Mutations in an antibody Fv against an archaeal lipoate-protein ligase

The target was a lipoate-protein ligase from Archaea, or possibly one domain of it: MKNIKEVNGYSVGEIKASKYLRVVLRKKDDNVIEDIKIIGDFFAFPESAVDSLEDDLKGKTLEEALNIVEGYDVIFTGITKEDLKNAIKQAFKGGKNL

The starting Fv, with its heavy (H:) and light (L:) chains each numbered sequentially, was: VH: EVQLEQSGAELMKPGASVKISCKATGYTFTNRLIEWIKQRPGHSLEWIGEIIVGFGIAYYNEKVKGKVTFTADASSNTAYMQLSSLTSEDSAVYYCARRRFGLNYWGQGTTLTVSS VL: DIELTQSPATLSVTPGDSVSLSCRASQSISNFLHWYQQKSHESPRLLIKYASESASGIPSRFSGSGSGTDFTLSINSVETEDFGVYFCQQALSIPLTFGGGTKLDIK

Folding the sequences together gives this model.
């Protein structure tokens, strides 16, 4: 886990899934997701599901976000929902170390 | 059909600054990683850093801290790299590349020559 | 930083020969290794992703193997168009790093 520097108040969760996965988020009041991006080497079905998921995660607490991911109507290849949940947890705890 | 078109060769004097552009066509620019790579003659490829387009979040190799600034303009699908306080060690070919399942698309390269 | 050591530095072959290029990582990178080909005066081209997966449009004579610290790019029956420099690159963590390259000379 090496020297990814935060910029503009965003925190990063990066885990070593079967392929590359990074979650970048900004927290509001240390409690809720203000903005989030999910980046990585994966495919999603339907293709729009990642953008929809990012939108649905805004305004959510960590526990709410993990529940949303678990129940989301999306099929991933390259990563799993568990991988994504772990990356979100890492990013929510303020970044580089879990 | 994905293409990354870089700005043309630059001849610069020591101490100057230069801005190299990388325009993406054939793919949605936002939510993608653009990597910047330096290649000097007789040296290996060197990762300079990356930018997450859409968030404007950049990560830099510690070796170039204070030398390099990345920006992006999502409306024009263009990423930029600015190098400051140029020295002869900055003479190289500079590439931009998209990172998705490896560096799967590369720009044609921009040759920077810094001469006294 | 994760260092990648490529060997040999130069490899001279006759078209039709089969060859293997080595890349060794300073620590385990699982399968997060990519291979690139760079011909004279051209940008690098992605050949193999994640150690063993062929990139789009790459001839089947190119294949990759390995995981952890030891990786191999194999070229079965080298063609004259294959000369150039081959780089490995780790994608596990930033800073992303490249090997020093192996130059393949066709003779």
């Amino acid at each position: 886990m090496k020297n990814i520097k935060e910029v503009n108040g965003y925190s990063v969760g990066e885990i070593k899934a079967s392929k590359y996965l990074r979650v970048v988020l900004r927290k509001k009041d240390d409690n809720v997701i203000e903005d989030i991006k999910i980046i990585g080497d994966f495919f999603a079905f339907p293709e729009s599901a990642v953008d929809s998921l990012e939108d649905d995660l805004k305004g959510k607490t960590l526990e709410e976000a993990l529940n949303i991911v678990e129940g989301y109507d999306v099929i991933f290849t390259g990563i799993t929902k568990e991988d994504l949940k772990n990356a979100i947890k890492q990013a929510f705890k303020g970044g580089k170390n879990l | 059909e994905v293409q990354l078109e870089q700005s043309g060769a630059e001849l610069m004097k020591p101490g100057a600054s230069v801005k190299i552009s990388c325009k993406a066509t054939g793919y949605t620019f936002t939510n993608r990683l653009i990597e910047w790579i330096k290649q000097r003659p007789g040296h290996s490829l060197e990762w300079i850093g990356e930018i997450i387009v859409g968030f404007g979040i950049a990560y830099y190799n510690e070796k170039v801290k204070g030398k390099v600034t990345f920006t992006a303009d999502a409306s024009s699908n263009t990423a930029y790299m600015q190098l400051s306080s140029l020295t002869s060690e900055d003479s190289a070919v500079y590439y931009c590349a998209r990172r998705r399942f490896g560096l799967n698309y590369w720009g044609q390269g921009t040759t920077l020559t810094v001469s006294s | 930083d994760i260092e990648l050591t490529q060997s040999p530095a130069t490899l001279s072959v006759t078209p039709g020969d089969s060859v293997s290029l080595s890349c060794r990582a300073s620590q385990s990178i699982s399968n997060f290794l990519h291979w690139y080909q760079q011909k004279s005066h051209e940008s690098p081209r992605l050949l193999i992703k994640y150690a063993s997966e062929s990139a789009s449009g790459i001839p089947s004579r190119f294949s990759g193997s390995g995981s952890g610290t030891d990786f191999t790019l194999s070229i079965n029956s080298v063609e004259t168009e294959d000369f150039g420099v081959y780089f490995c690159q780790q994608a596990l963590s930033i800073p992303l790093t490249f090997g020093g390259g192996t130059k393949l000379d066709i003779k």

All structures and binding effects described here were inferred by computation, not observed.

The first candidate changed I to Y at position H:57, A to I at H:58, F to V at H:101 and I to M at L:94, giving a much worse predicted binder. No reliable complex emerged. H:I57 had rested on target V7 and Y10, while H:F101, in CDR-H3, had lain against target K19, D41, F42 and F43. Valine may have covered that patch poorly, but no mutation could be singled out. The starting Fv remained the working design.

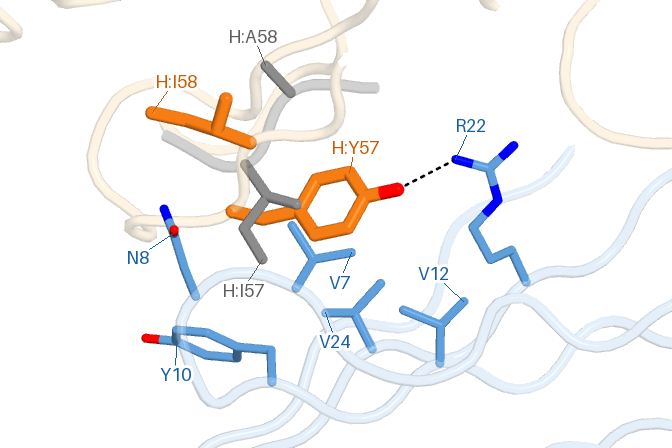
I to Y at H:57 and A to I at H:58 near target V7, Y10 and V12, with old side chains gray, new ones orange and target residues blue. Throughout, dashed lines are the polar contacts of just the one model drawn; only those that persist from model to model count as bonds in the text.

What Y to W at H:59, L to S at L:92 and S to Y at L:93 did to predicted binding was improve it. H:Y59 had packed against target V12, whereas the larger tryptophan spread over I4, V7, R22 and V24, plausibly burying more nonpolar surface. L:S92 gave up packing on target K16 but kept the backbone hydrogen bond, and L:Y93 only grazed that lysine. All three mutations entered the working design.

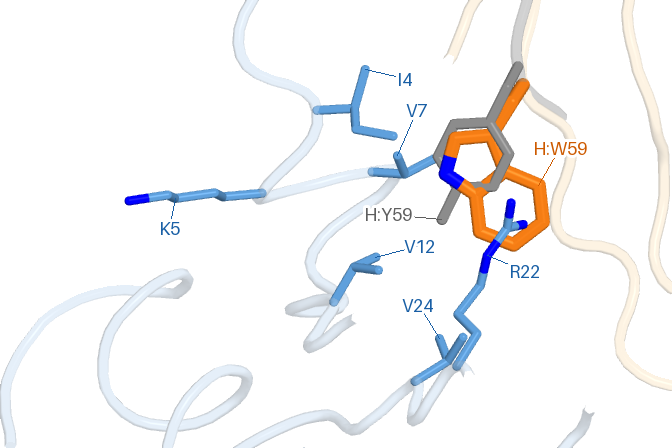
Y to W at H:59 beside target I4, V7, V12, R22 and V24.

Combining I to L at H:57, F to R at H:101 and L to R at H:103 was computed to be strongly unfavorable. The variant had no dependable pose and was dropped. It put two more positive charges into a loop already carrying H:R99 and H:R100, near target K19. Repulsion was conceivable, though H:L103 had made no stable contact and the cause remained unclear.

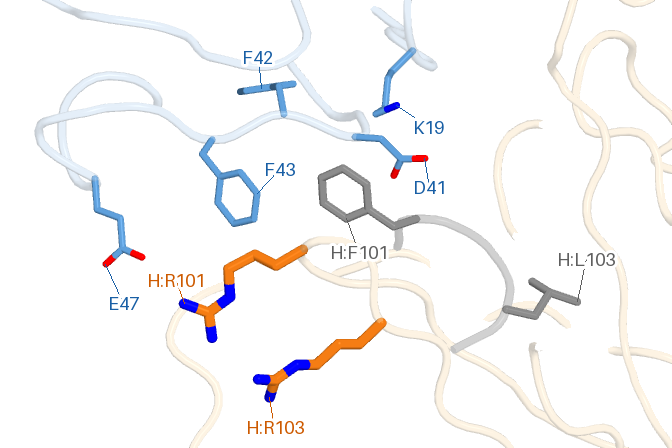
F to R at H:101 and L to R at H:103, overlaid on the earlier pose, with target K19, D41, F42 and F43.

With N to H at L:31, F to Y at L:32 and Y to F at L:50, the Fv was predicted to bind far less strongly. L:H31 and L:Y32 gained hydrogen bonds to the backbone of target S18 and A17, respectively, but L:32 and H:L33 both lost their packing on target Y20. L:F50 still lay against target K19 and D41, yet without a hydroxyl it no longer bonded to D41 or the Y20 backbone. The new bonds apparently did not compensate, and nothing was kept.

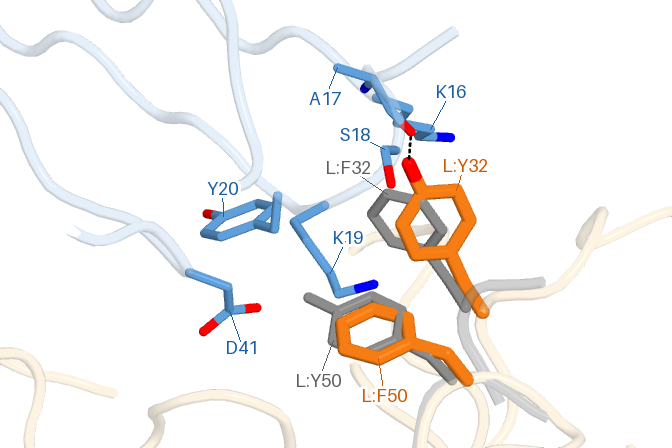
F to Y at L:32 and Y to F at L:50 with target A17, K19, Y20 and D41.

The mutant carrying F to L at H:101, Y to W at L:50 and S to T at L:92 was expected to bind much less avidly than the working design. It could not be placed with confidence and was discarded. Both aromatic residues that had met target K19 and D41 were replaced at once, and tryptophan probably could not reproduce the hydrogen bonds of L:Y50.

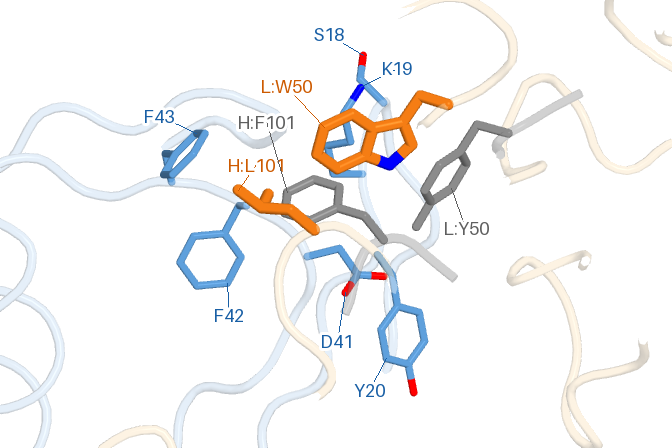
F to L at H:101 and Y to W at L:50 near target K19, Y20, D41 and F43.

After R to I at H:100, F to Y at H:101, G to S at H:102 and Y to I at L:50, the modelled grip loosened sharply. No trustworthy pose remained, so the working design stood. H:R100 had hydrogen-bonded to the backbone of target F42, and H:G102 had sat close to D41. Isoleucine side chains could replace neither that bond nor those of L:Y50, which may have left this loop of the target poorly held.

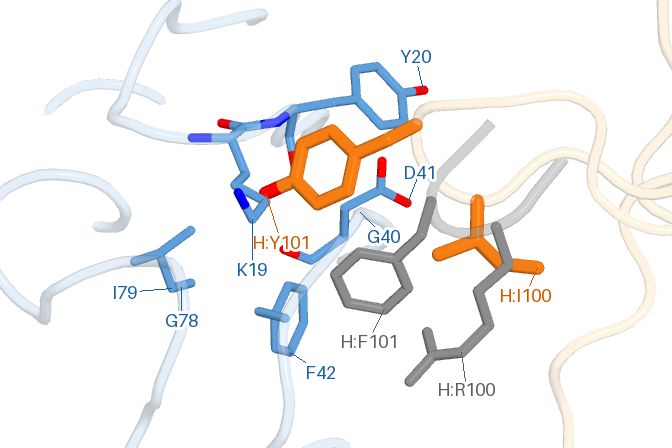
R to I at H:100 and F to Y at H:101, superimposed on the earlier pose, with target Y20, D41 and F42.

Next came N to D at H:31, F to K at H:101 and S to K at L:92, a far poorer binder by prediction. It lacked a credible pose and was set aside. H:N31 had hydrogen-bonded to target K37, which aspartate might also have suited. However, L:92 had bonded through its backbone to target K16 and H:101 had packed against K19, so both new lysines risked meeting like charges.

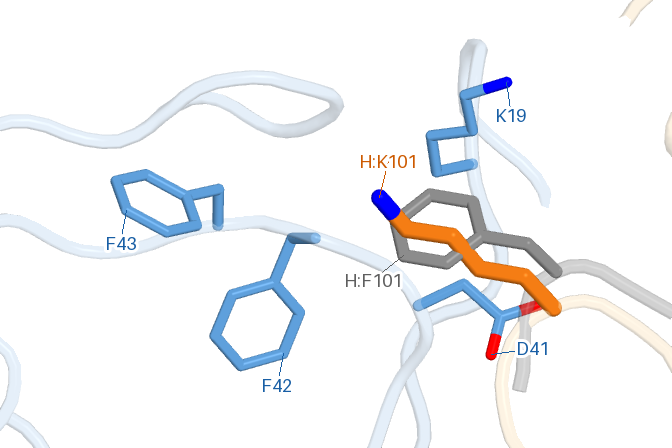
F to K at H:101 with target K19, D41, F42 and F43.

The computed effect of R to N at H:99, F to L at L:32 and Y to S at L:50 was to reduce binding greatly. Its pose was unreliable, and it was not kept. Removing H:R99 might have eased repulsion from target R22, but that arginine had also packed on Y20. The smaller light-chain residues presumably surrendered much of the aromatic cover over target K16, K19 and Y20.

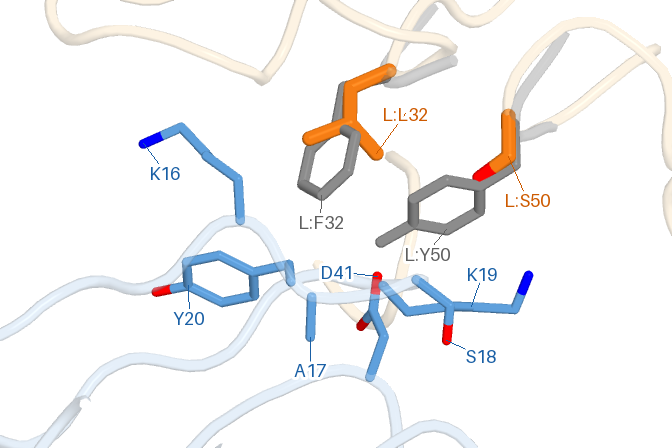
F to L at L:32 and Y to S at L:50, laid over the earlier pose, with target K16, K19, Y20 and D41.

Together, I to L at H:52, F to T at H:101, F to I at L:32 and S to V at L:92 were predicted to be unfavorable. H:T101 kept the backbone hydrogen bond to target D41 but lost the ring's packing. H:L52 only brushed target I39, L:I32 only brushed K19 and Y20, and L:V92 lost the bond to K16. CDR-L3 picked up contacts with target E14 and I4, seemingly too little to offset this looser fit. The working design was unchanged.

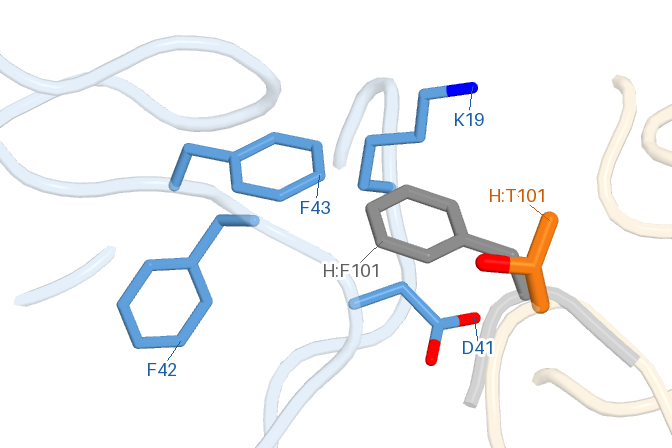
F to T at H:101 beside target K19, D41, F42 and F43.

When given F to H at H:55, E to L at L:53 and I to F at L:94, the Fv was modelled as binding much less strongly. H:H55 hydrogen-bonded to target Y10 and D35 but no longer packed on V24. L:F94 lay against target K5 and R22, where isoleucine had met I4. Uncharged L:L53 forfeited the salt bridge to target K19, a plausible cost, and H:N31 lost hold of K37. These mutations were left behind.

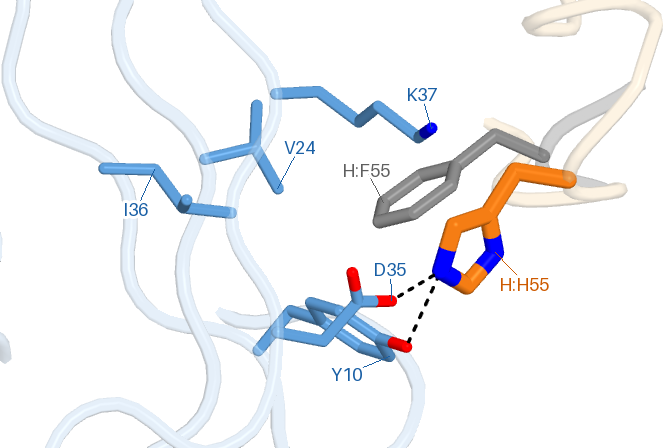
F to H at H:55 with target Y10, V24, D35 and K37.

The candidate with W to V at H:59, F to Q at L:32 and Y to R at L:50 was expected to bind far less avidly. It found no convincing pose and was dropped. Valine was probably too short to span the patch from target I4 to V24 as tryptophan had. The light chain also lost both rings beside target K19, with a positive charge replacing one.

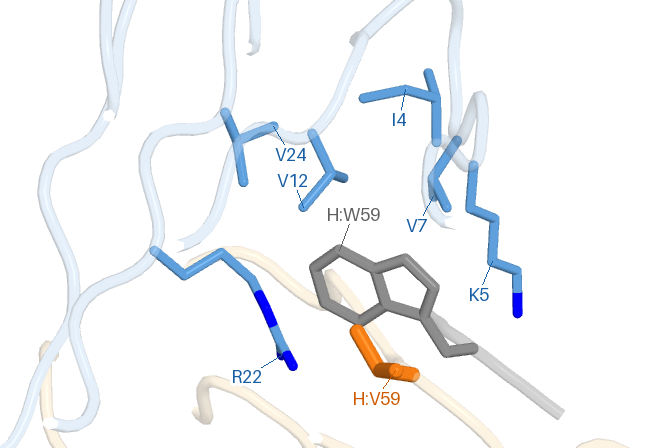
W to V at H:59 near target I4, V7, R22 and V24.

With R to N at H:32, F to I at H:55, F to R at H:101 and S to F at L:92, the predicted grip tightened. H:R101 left target K19, kept the backbone bond and packing at D41, stayed against F43, and added hydrogen bonds to the D41 and F42 backbone. L:F92 restored packing on target K16. H:I55 retained target Y10 and K37, H:N32 made no lasting contact, and H:N31 switched from target K37 to E54. All four mutations joined the working design. Since the same arginine had appeared in a poorly rated candidate, its accompanying mutations evidently mattered.

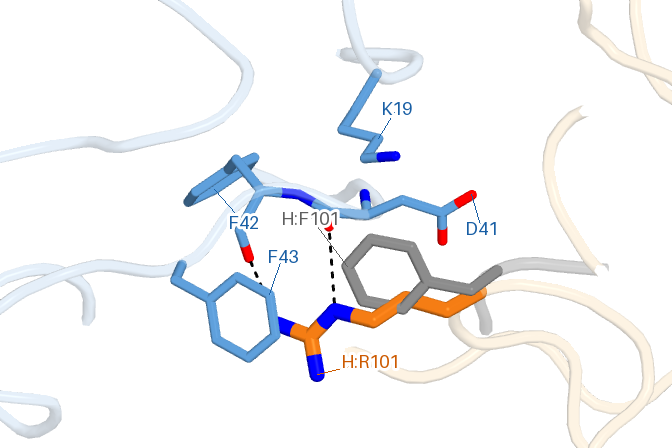
F to R at H:101 with target K19, D41, F42 and F43.

Changing N to F at H:31, E to D at H:50 and I to L at H:57 made a much worse predicted binder. H:E50 had formed a salt bridge with target R22, which aspartate, one methylene shorter, scarcely reached. H:F31 exchanged the hydrogen bond to target E54 for packing on K37, while H:L57 shifted from target N8 and Y10 toward V24. The lost polar contacts were the likeliest explanation, and the candidate was not adopted.

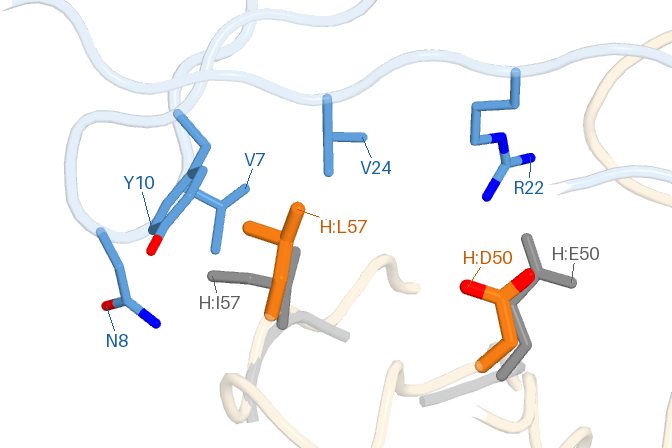
E to D at H:50 and I to L at H:57 with target V7, Y10, R22 and V24.

What L to F at H:33, A to T at H:58 and Y to S at L:93 did in the model was improve binding. H:F33 kept leucine's contact with target I39 and also lay against R22, as suits a ring beside an arginine. H:T58 and the restored L:S93 made little or no contact. Elsewhere, H:I57 gained target V24 and L:I94 gained L98, while H:R99 left Y20. The new ring was a plausible contributor, and all three mutations were carried forward.

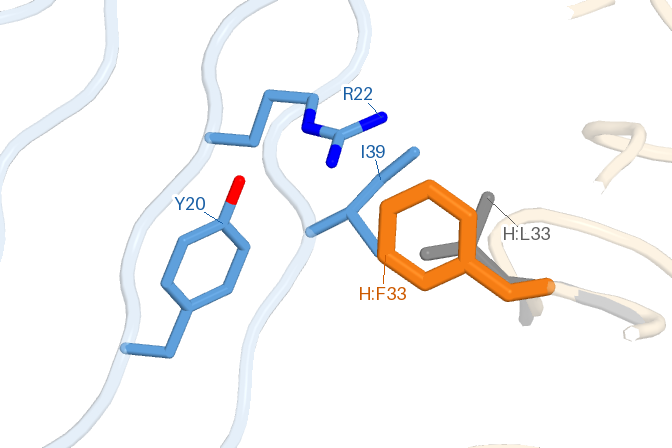
L to F at H:33 beside target Y20, R22 and I39.

The combination of F to S at H:29, I to L at H:57 and R to H at H:101 was computed to be favorable. H:H101 kept the hydrogen bonds to target D41 and the packing on D41 and F43, and traded a bond to the F42 backbone for packing on that residue. Histidine may have suited the site by being both aromatic and polar. H:S29 made no steady contact. H:L57 held target Y10 and V24 but released V7, and its presence here suggested that leucine alone had not caused the earlier declines. This became the working design.

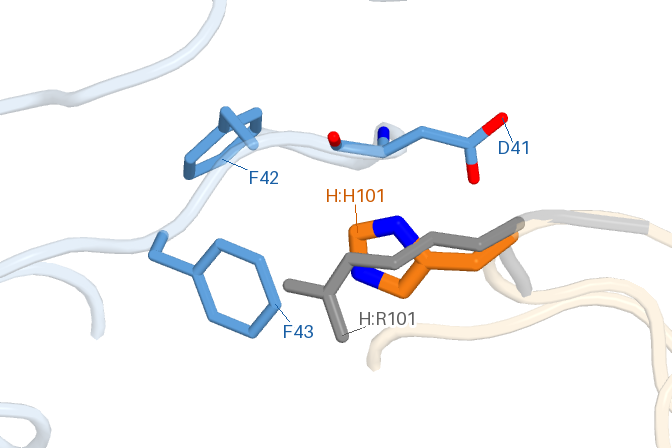
R to H at H:101 with target D41, F42 and F43.

Given G to A at H:56, R to K at H:99, G to F at H:102 and A to V at L:91, the Fv was predicted to bind far less strongly. H:K99 no longer sat close to target R22 and H:F102 reached F43, but H:H101 lost its packing on D41. H:A56 still only grazed target N8, and L:V91 lost a faint contact with Y20. These shifts hardly explained so large a decline, although replacing glycines may have strained the loops. None was retained.

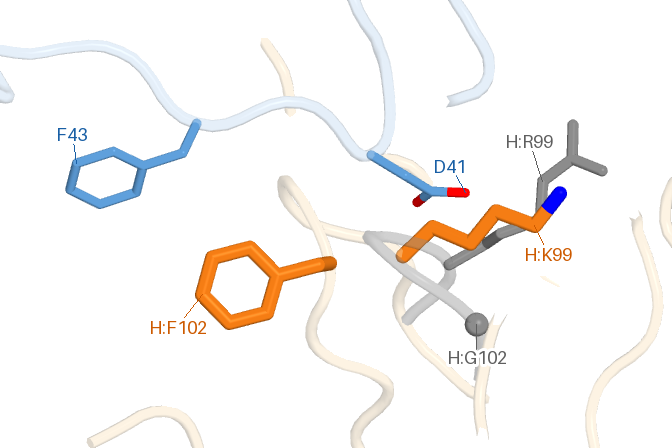
R to K at H:99 and G to F at H:102 near target D41 and F43, with the old binder laid onto the new pose.

The best design overall was the one that introduced H:S29, H:L57 and H:H101. It had a confidently modelled interface and was predicted to bind far better than the starting Fv: VH: EVQLEQSGAELMKPGASVKISCKATGYTSTNNFIEWIKQRPGHSLEWIGEIIVGIGLTWYNEKVKGKVTFTADASSNTAYMQLSSLTSEDSAVYYCARRRHGLNYWGQGTTLTVSS VL: DIELTQSPATLSVTPGDSVSLSCRASQSISNFLHWYQQKSHESPRLLIKYASESASGIPSRFSGSGSGTDFTLSINSVETEDFGVYFCQQAFSIPLTFGGGTKLDIK

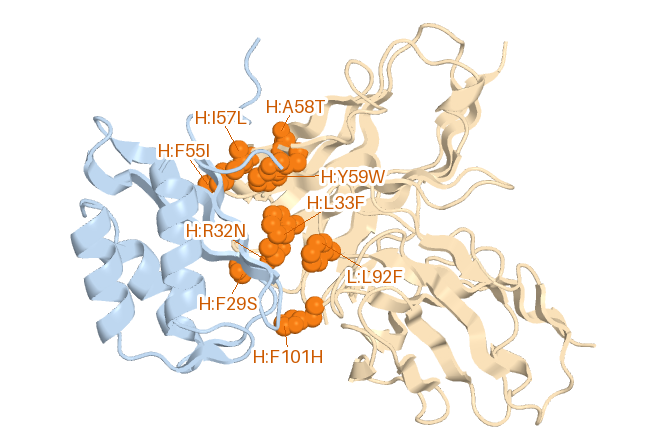
The whole final complex, with the target pale blue, the binder pale orange and side chains that differ from the start as orange spheres.

The predictions favored nonpolar cover over the target's strands, with F at H:33 and W at H:59 against R22, and I at H:52, I at H:55 and L at H:57 across Y10, V24, K37 and I39. They also favored glutamates at H:50 and L:53 to pair with target R22 and K19. Around target K16, K19, Y20 and D41, the preferred residues were F at L:32, F at L:92 and Y at L:50, whose hydroxyl supplied hydrogen bonds. At H:101 they leaned toward a side chain able both to bond to the D41 backbone and to pack on F43, such as histidine.

Every candidate that replaced L:Y50 or L:F32, broke either salt bridge, shrank H:W59 or altered H:R99 or H:G102 was predicted to bind worse. The predictions therefore argued against those changes, though mutations always came in groups and no individual contribution was isolated.